A phenylalanine on a β-strand, with a tyrosine nearby, is the most distinctive feature of this site on an archaeal CheW-like domain-containing protein. Around these rings, aliphatic side chains mix with lysines and arginines. The binder is a 71-residue minibinder. Every structure and binding outcome described here is computed rather than measured.

Target sequence: MKILTFSIGNSTYGIDIKYVRQALFRIKIEEYQSGRDYILGVVDIKGTLYPVVDFGMLLKGQESLGEYFIVLTTSNGGFVGKVDSILGIADISERILDSQVSVSDTLSPYVMGAAKVNGKIIFIVDVEKIIEAI

Starting binder, the first incumbent: MILFKLLLKDKDDNILESYDNVTLEEAFDLSAELRKEYKDEAPGEVQTFLENKNGYQLLIGAFNDEEEEEQ

Predicted complex (target, then binder):
Amino acid sequence: MKILTFSIGNSTYGIDIKYVRQALFRIKIEEYQSGRDYILGVVDIKGTLYPVVDFGMLLKGQESLGEYFIVLTTSNGGFVGKVDSILGIADISERILDSQVSVSDTLSPYVMGAAKVNGKIIFIVDVEKIIEAI
Amino acid sequence: MILFKLLLKDKDDNILESYDNVTLEEAFDLSAELRKEYKDEAPGEVQTFLENKNGYQLLIGAFNDEEEEEQ
């Protein structure tokens, strides 16, 4: 499985590359009131509006401090995730966490497991679950 | 520090230019500069990709087109 890896604070996360359309830097976000603190607004990408999600708030309960954005697409729609930095694409073949073993308080509902790459733990994000909640 | 290669490609996946050993921020800055240089091409005819050392590529240049002219 190939994953796009990104950081929020000291934590590293991954998303299956099949969901990843592209990455952006310093986008213009049109704010609106959504009633959810992890929704930053919408962005227009070539005529299509995407909700923008603060992955720091959603995954760790802390605002993302970076200026990088990941455009994600599923069969149920698309959205954009704000992250601290983009680290690269890794190919993973090893899993060290059961999806039911709490990866502690990293983000239990939207983390579906973990992988180990070069001694580093990468939390695997459940993009399908995120699109359902937003 | 993580270093990447930035690739400029045409619509047929031909590499027009490449830049080695750039940081993430440098890659986005170069992508914006290249977009201005190729501004006469039709939208989507030229794109930039970030390549990590494992050879995997991520599109980064297709959606930064308003930054040049809005002001």

The first candidate, L59K in binder strand 4, is predicted to weaken binding greatly. Binder L59 lies against target Q22 and forms a backbone hydrogen bond with target A23. With lysine, the model finds no reliable pose. Lysine can make the same backbone bond, so the side chain, perhaps its charge near target R21 and K46, seems to be the difficulty in this background.

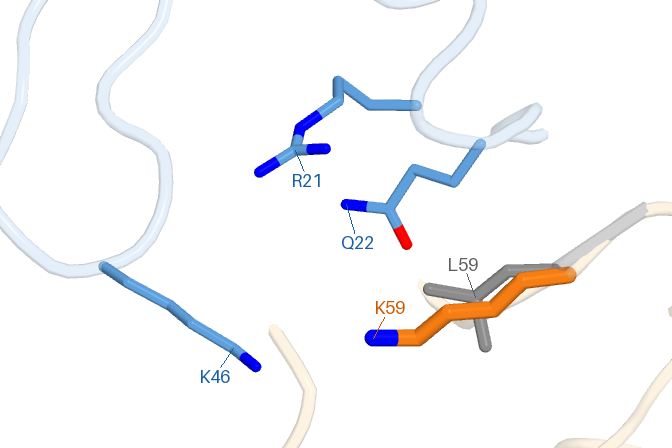
Binder L59K beside target R21, Q22 and K46, with the old side chain gray, the new one orange and target residues blue. These views use one predicted model apiece and draw its polar contacts as dashes; the text follows the consensus of the predictions, so the two can differ.

G61T, further along that strand, gives a large predicted loss. Binder G61 has no steady target contact, yet the variant cannot be placed confidently. Lost contacts do not explain this, although a branched side chain may not fit where glycine does.

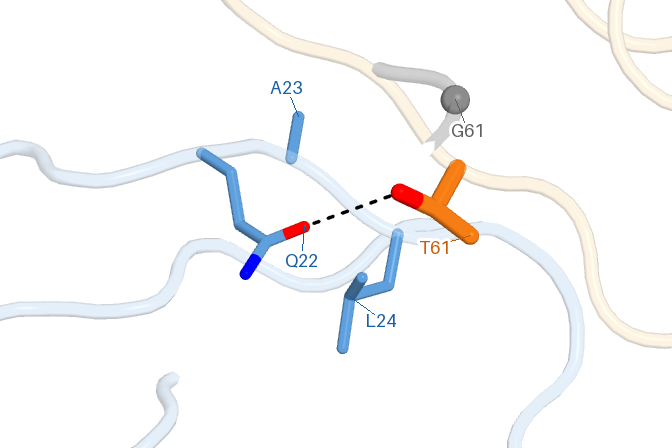
Binder G61T with target Q22, A23 and L24.

With F28Y in helix 1, the binder is far less likely to bind, by the model. Its F28 nestles among target A23, L24, F25 and Y68, whereas the tyrosine variant has no dependable pose. The only addition is a hydroxyl, which is probably costly to bury in this largely nonpolar patch.

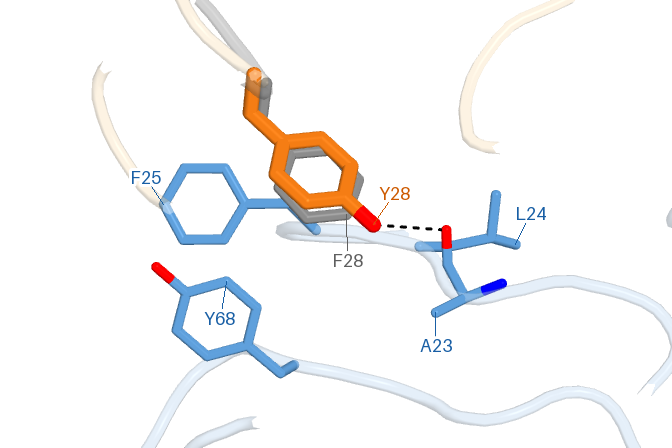
Binder F28Y with target A23, L24, F25 and Y68.

L24R, in the same binder helix, is predicted to impair binding severely. The leucine rests on target Y68 and I86, and with arginine the binder's placement becomes uncertain. A long, charged side chain presumably suits these hydrophobic neighbours poorly.

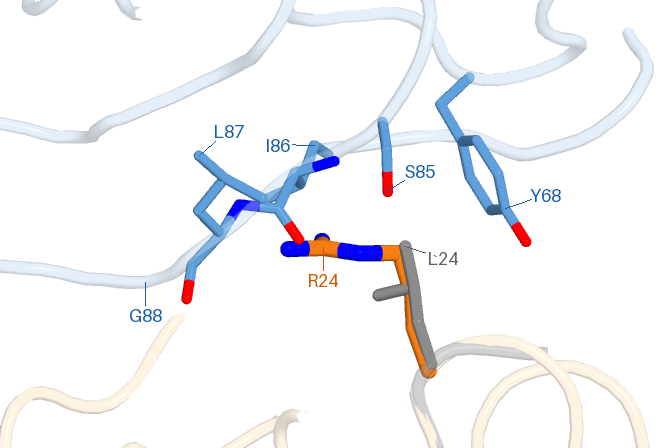
Binder L24R, laid onto the incumbent's pose, near target Y68, S85, I86 and L87.

When G61T is paired with the loop substitution D65A, the modelled interface deteriorates sharply. Neither original residue touches the target steadily, and no trustworthy complex emerges. G61T alone does as much, so the effect of D65A is unknown.

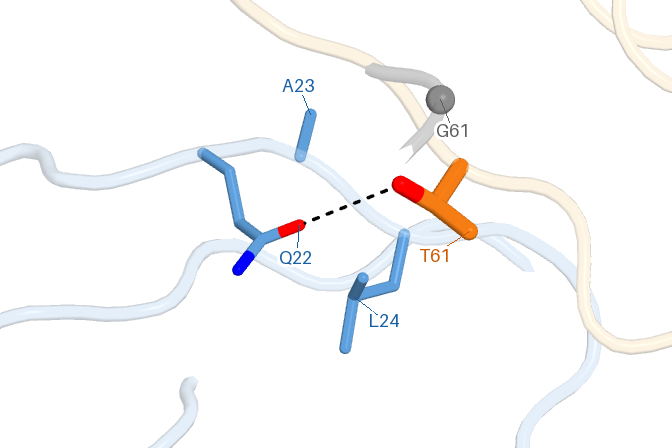
Binder G61T in the paired candidate, with target Q22, A23 and L24.

Y56D in strand 4 leaves predicted binding about level, and the incumbent stays. Binder Y56 lies against target K2 and I89. Aspartate keeps both contacts and adds a salt bridge to K2, while binder F63 gains contact with target R21. These additions may offset the loss of the ring's broad surface.

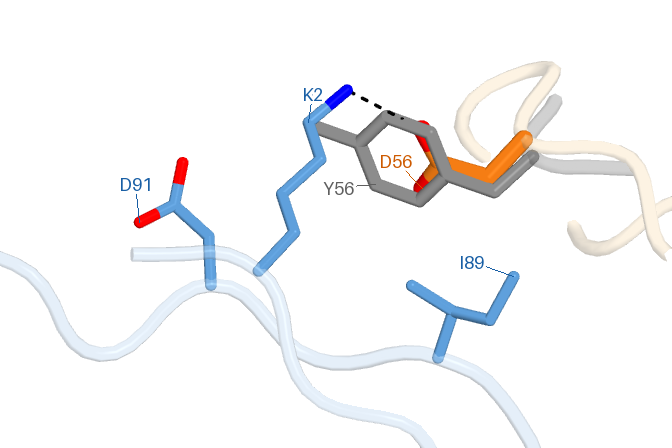
Binder Y56D with target K2, I89 and D91.

The loop substitution F63M brings a large predicted loss. Binder F63 only grazes target L24, and methionine instead brushes target Q22, I45 and K46. Such faint contacts do not account for the size of the change.

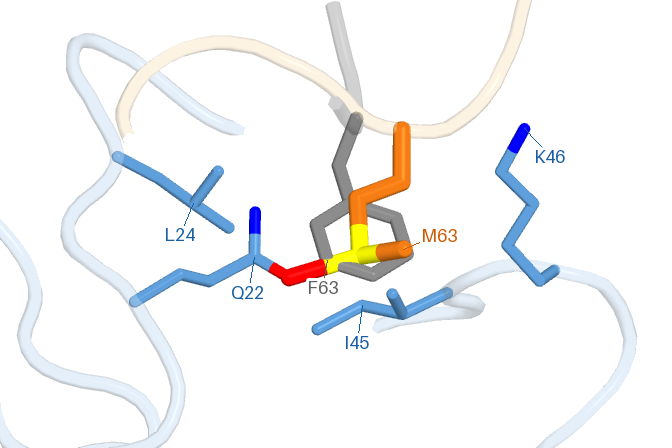
Binder F63M with target Q22, L24, I45 and K46.

E25D in helix 1 is predicted to weaken binding greatly. Binder E25 leans on target F25, and the aspartate variant yields no reliable pose. Because the charge is unchanged, the likely issue is reach or aspartate's poorer fit in a helix.

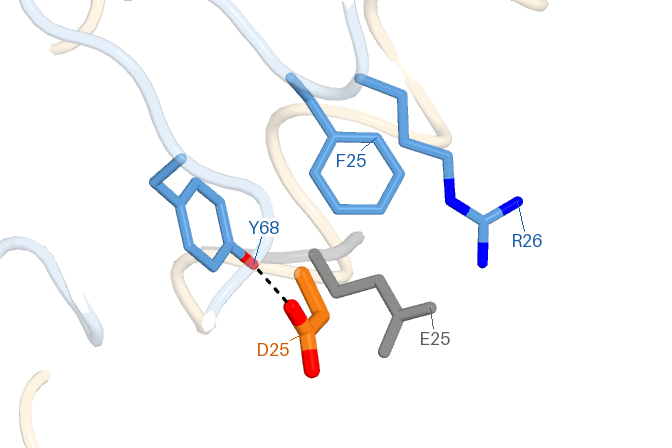
Binder E25D with target F25, R26 and Y68.

A candidate combining E25D and L59N is far less likely to bind, by the model. The original residues meet target F25, Q22 and A23, but the variant cannot be positioned with confidence. E25D suffices for such a loss, so asparagine cannot be judged separately.

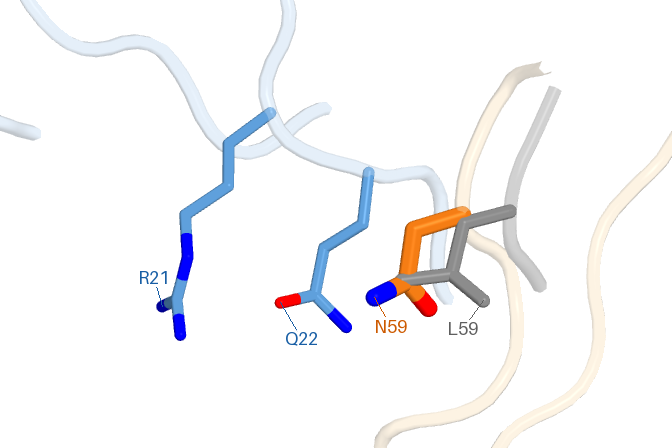
Binder L59N with target R21 and Q22.

With F28R, the modelled interface deteriorates severely. No credible arrangement replaces the ring's contacts with target A23, L24, F25 and Y68. As with tyrosine, the patch appears to resist a polar group, here a fully charged one.

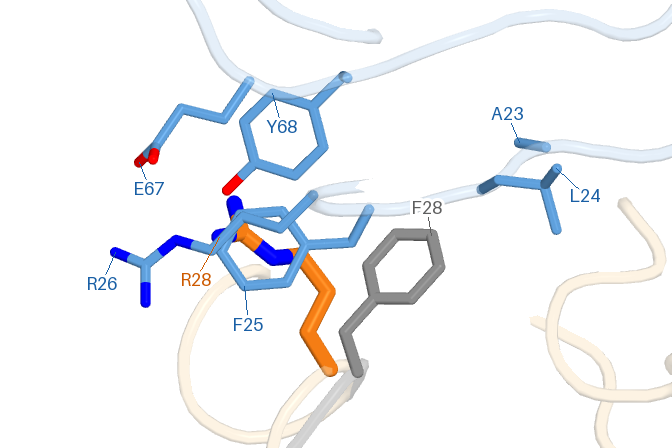
Binder F28R, laid onto the incumbent's pose, near target A23, L24, F25, R26 and Y68.

Y56F and Q57I together produce a large predicted loss. Binder Y56 contacts target K2 and I89, which binder Q57 approaches only lightly at I89, and the variant's pose is unresolved. Both substitutions strip polar groups from strand 4, but their effects cannot be separated.

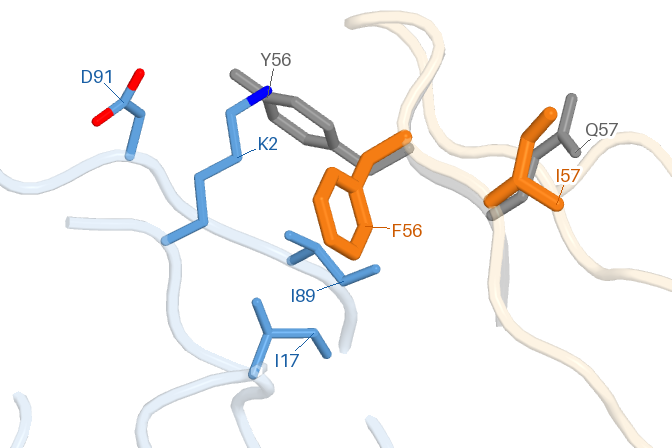
Binder Y56F and Q57I with target K2, I17, I89 and D91.

Combining L24R with L59T is predicted to impair binding greatly. The binder gives up the leucine on target Y68 and I86 and the leucine on target Q22, and it has no dependable pose. L24R alone is similarly damaging, leaving threonine's contribution open.

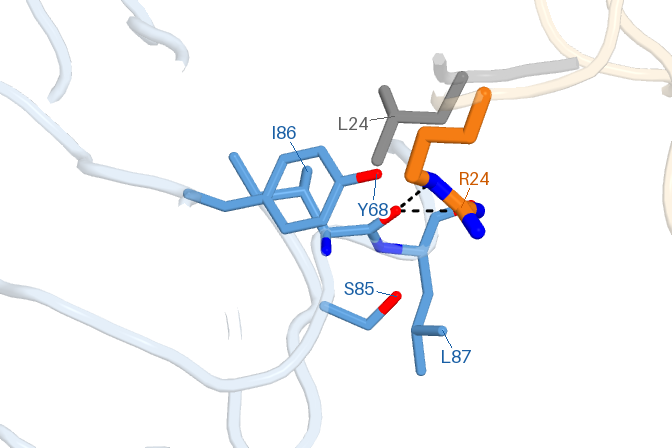
Binder L24R with target Y68, S85, I86 and L87.

F4Q in strand 1, together with L58K in strand 4, makes binding far less likely, by the model. Binder F4 covers target L87, and binder L58 sits against target Q22 and A23. The variant cannot be placed reliably, plausibly because hydrophobic packing is lost, though either substitution could be responsible.

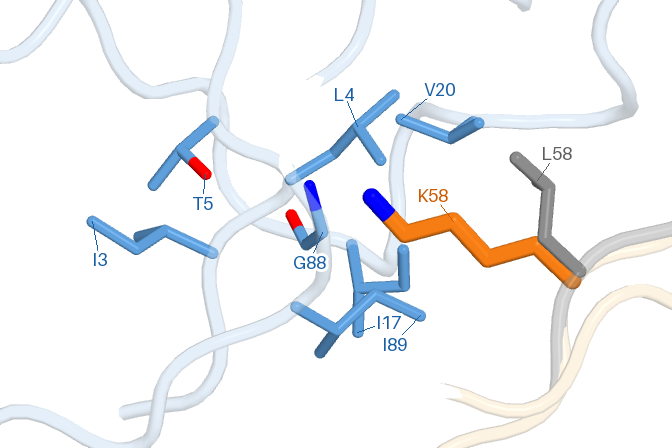
Binder L58K, laid onto the incumbent's pose, near target L4, I17, V20 and I89.

V46Y in strand 3, together with Q57T, is predicted to improve binding, and both pass into the new incumbent. Binder position 46 has no steady target contact before or after, and position 57 still only skims target I89. The contacts do not explain the gain. Threonine favors β-structure and might steady strand 4, but neither substitution is tested alone.

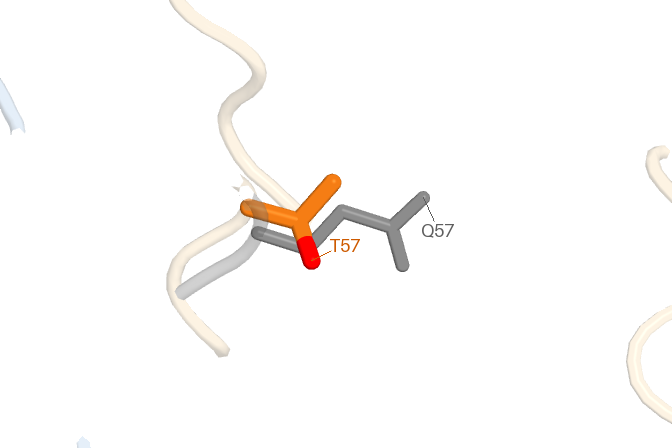
Binder Q57T, with no target residue close enough to be drawn.

F28L with the binder loop substitution E67W gives a large predicted loss. Binder E67 has no steady contact, whereas F28 occupies the patch around target F25 and Y68. The variant's placement is uncertain. Leucine may fill the patch less fully than a ring, although tryptophan could also contribute.

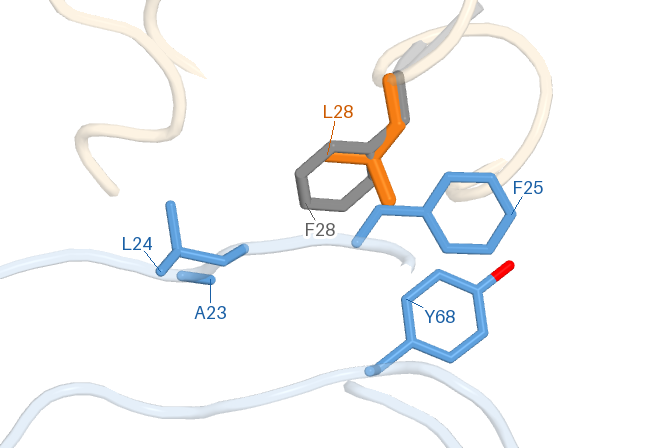
Binder F28L, laid onto the incumbent's pose, with target A23, L24, F25 and Y68.

N52D in strand 3 is predicted to strengthen binding and joins V46Y and Q57T in the incumbent. Aspartate keeps asparagine's hydrogen bond to the backbone of target I89, while binder Y56 loses the hydrogen bond and packing it had with target D91. A charged acceptor may make a better partner for a backbone amide, but the contacts alone do not establish the reason.

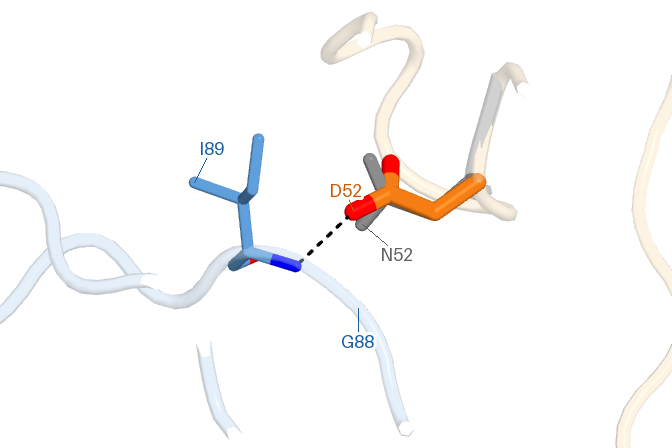
Binder N52D with target G88 and I89.

Adding Y56D and L59K leaves predicted binding essentially unchanged, and neither is kept. Binder D56 retains contact with target K2 and I89 and forms a salt bridge to K2. Binder K59 preserves the packing on target Q22 and the backbone bond to A23, but lies near the like charge of target K46. Binder G61 gains hydrogen bonds from its backbone to target Q22 and the A23 backbone. Lysine is thus tolerated here, unlike in the starting design, perhaps owing to the incumbent's substitutions or to Y56D.

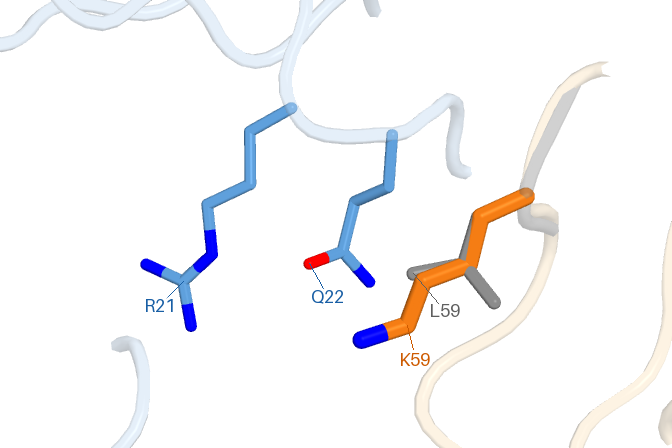
Binder L59K with target R21 and Q22.

Y56D alone on this incumbent is neutral for predicted binding and is not adopted. Aspartate again keeps tyrosine's contacts with target K2 and I89 and adds the K2 salt bridge. The similar outcome with and without L59K suggests that the lysine costs little in this background.

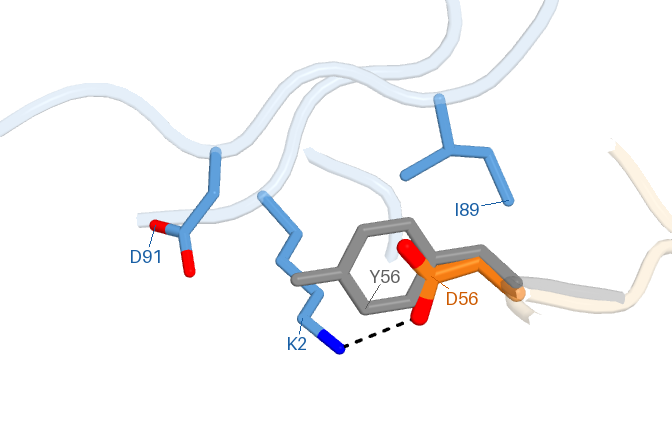
Binder Y56D beside target K2, I89 and D91.

The best design overall carries V46Y, N52D and Q57T. By the model, it is far more likely to bind than the starting design, and its interface is predicted with confidence.

Final sequence: MILFKLLLKDKDDNILESYDNVTLEEAFDLSAELRKEYKDEAPGEYQTFLEDKNGYTLLIGAFNDEEEEEQ

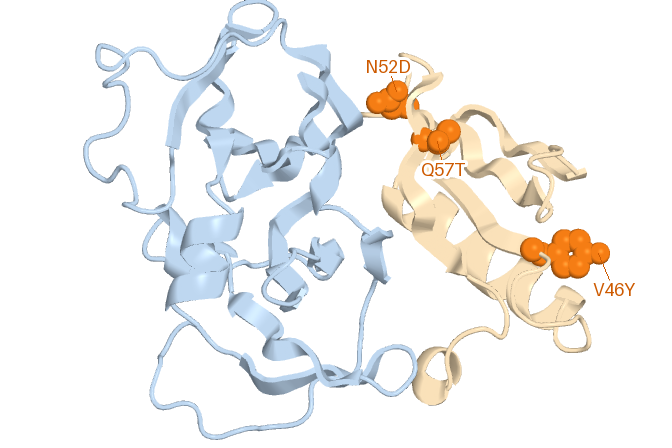
The whole final complex, with the target pale blue, the binder pale orange and the side chains of binder Y46, D52 and T57 as orange spheres.

The predictions favor a binder that combines hydrophobic packing with hydrogen bonds to the target's backbone. The helix is best served by phenylalanine at 28 against target A23, L24, F25 and Y68, and leucine at 24 against target Y68, S85 and I86. Glutamate at 25 reaches target F25 and, in the final model, forms a salt bridge with R26. On strand 4, binder L58 meets target L4, Q22 and A23, while the backbone at 59 pairs with target A23. Binder I2 and F4 cover target L87, and binder D65 pairs with target K46, though none of these side chains is tested alone.

Aspartate is preferred at binder position 52, beside the backbone of target I89, and Y46 with T57 is favored as a pair. Position 56 accepts tyrosine or aspartate, so an extra salt bridge need not bring a predicted gain. The predictions argue against polar groups at binder position 28, arginine at 24, shortening 25 to aspartate, threonine at 61 and methionine at 63. Leucine is the safer choice at 59, where tolerance of lysine depends on the rest of the binder.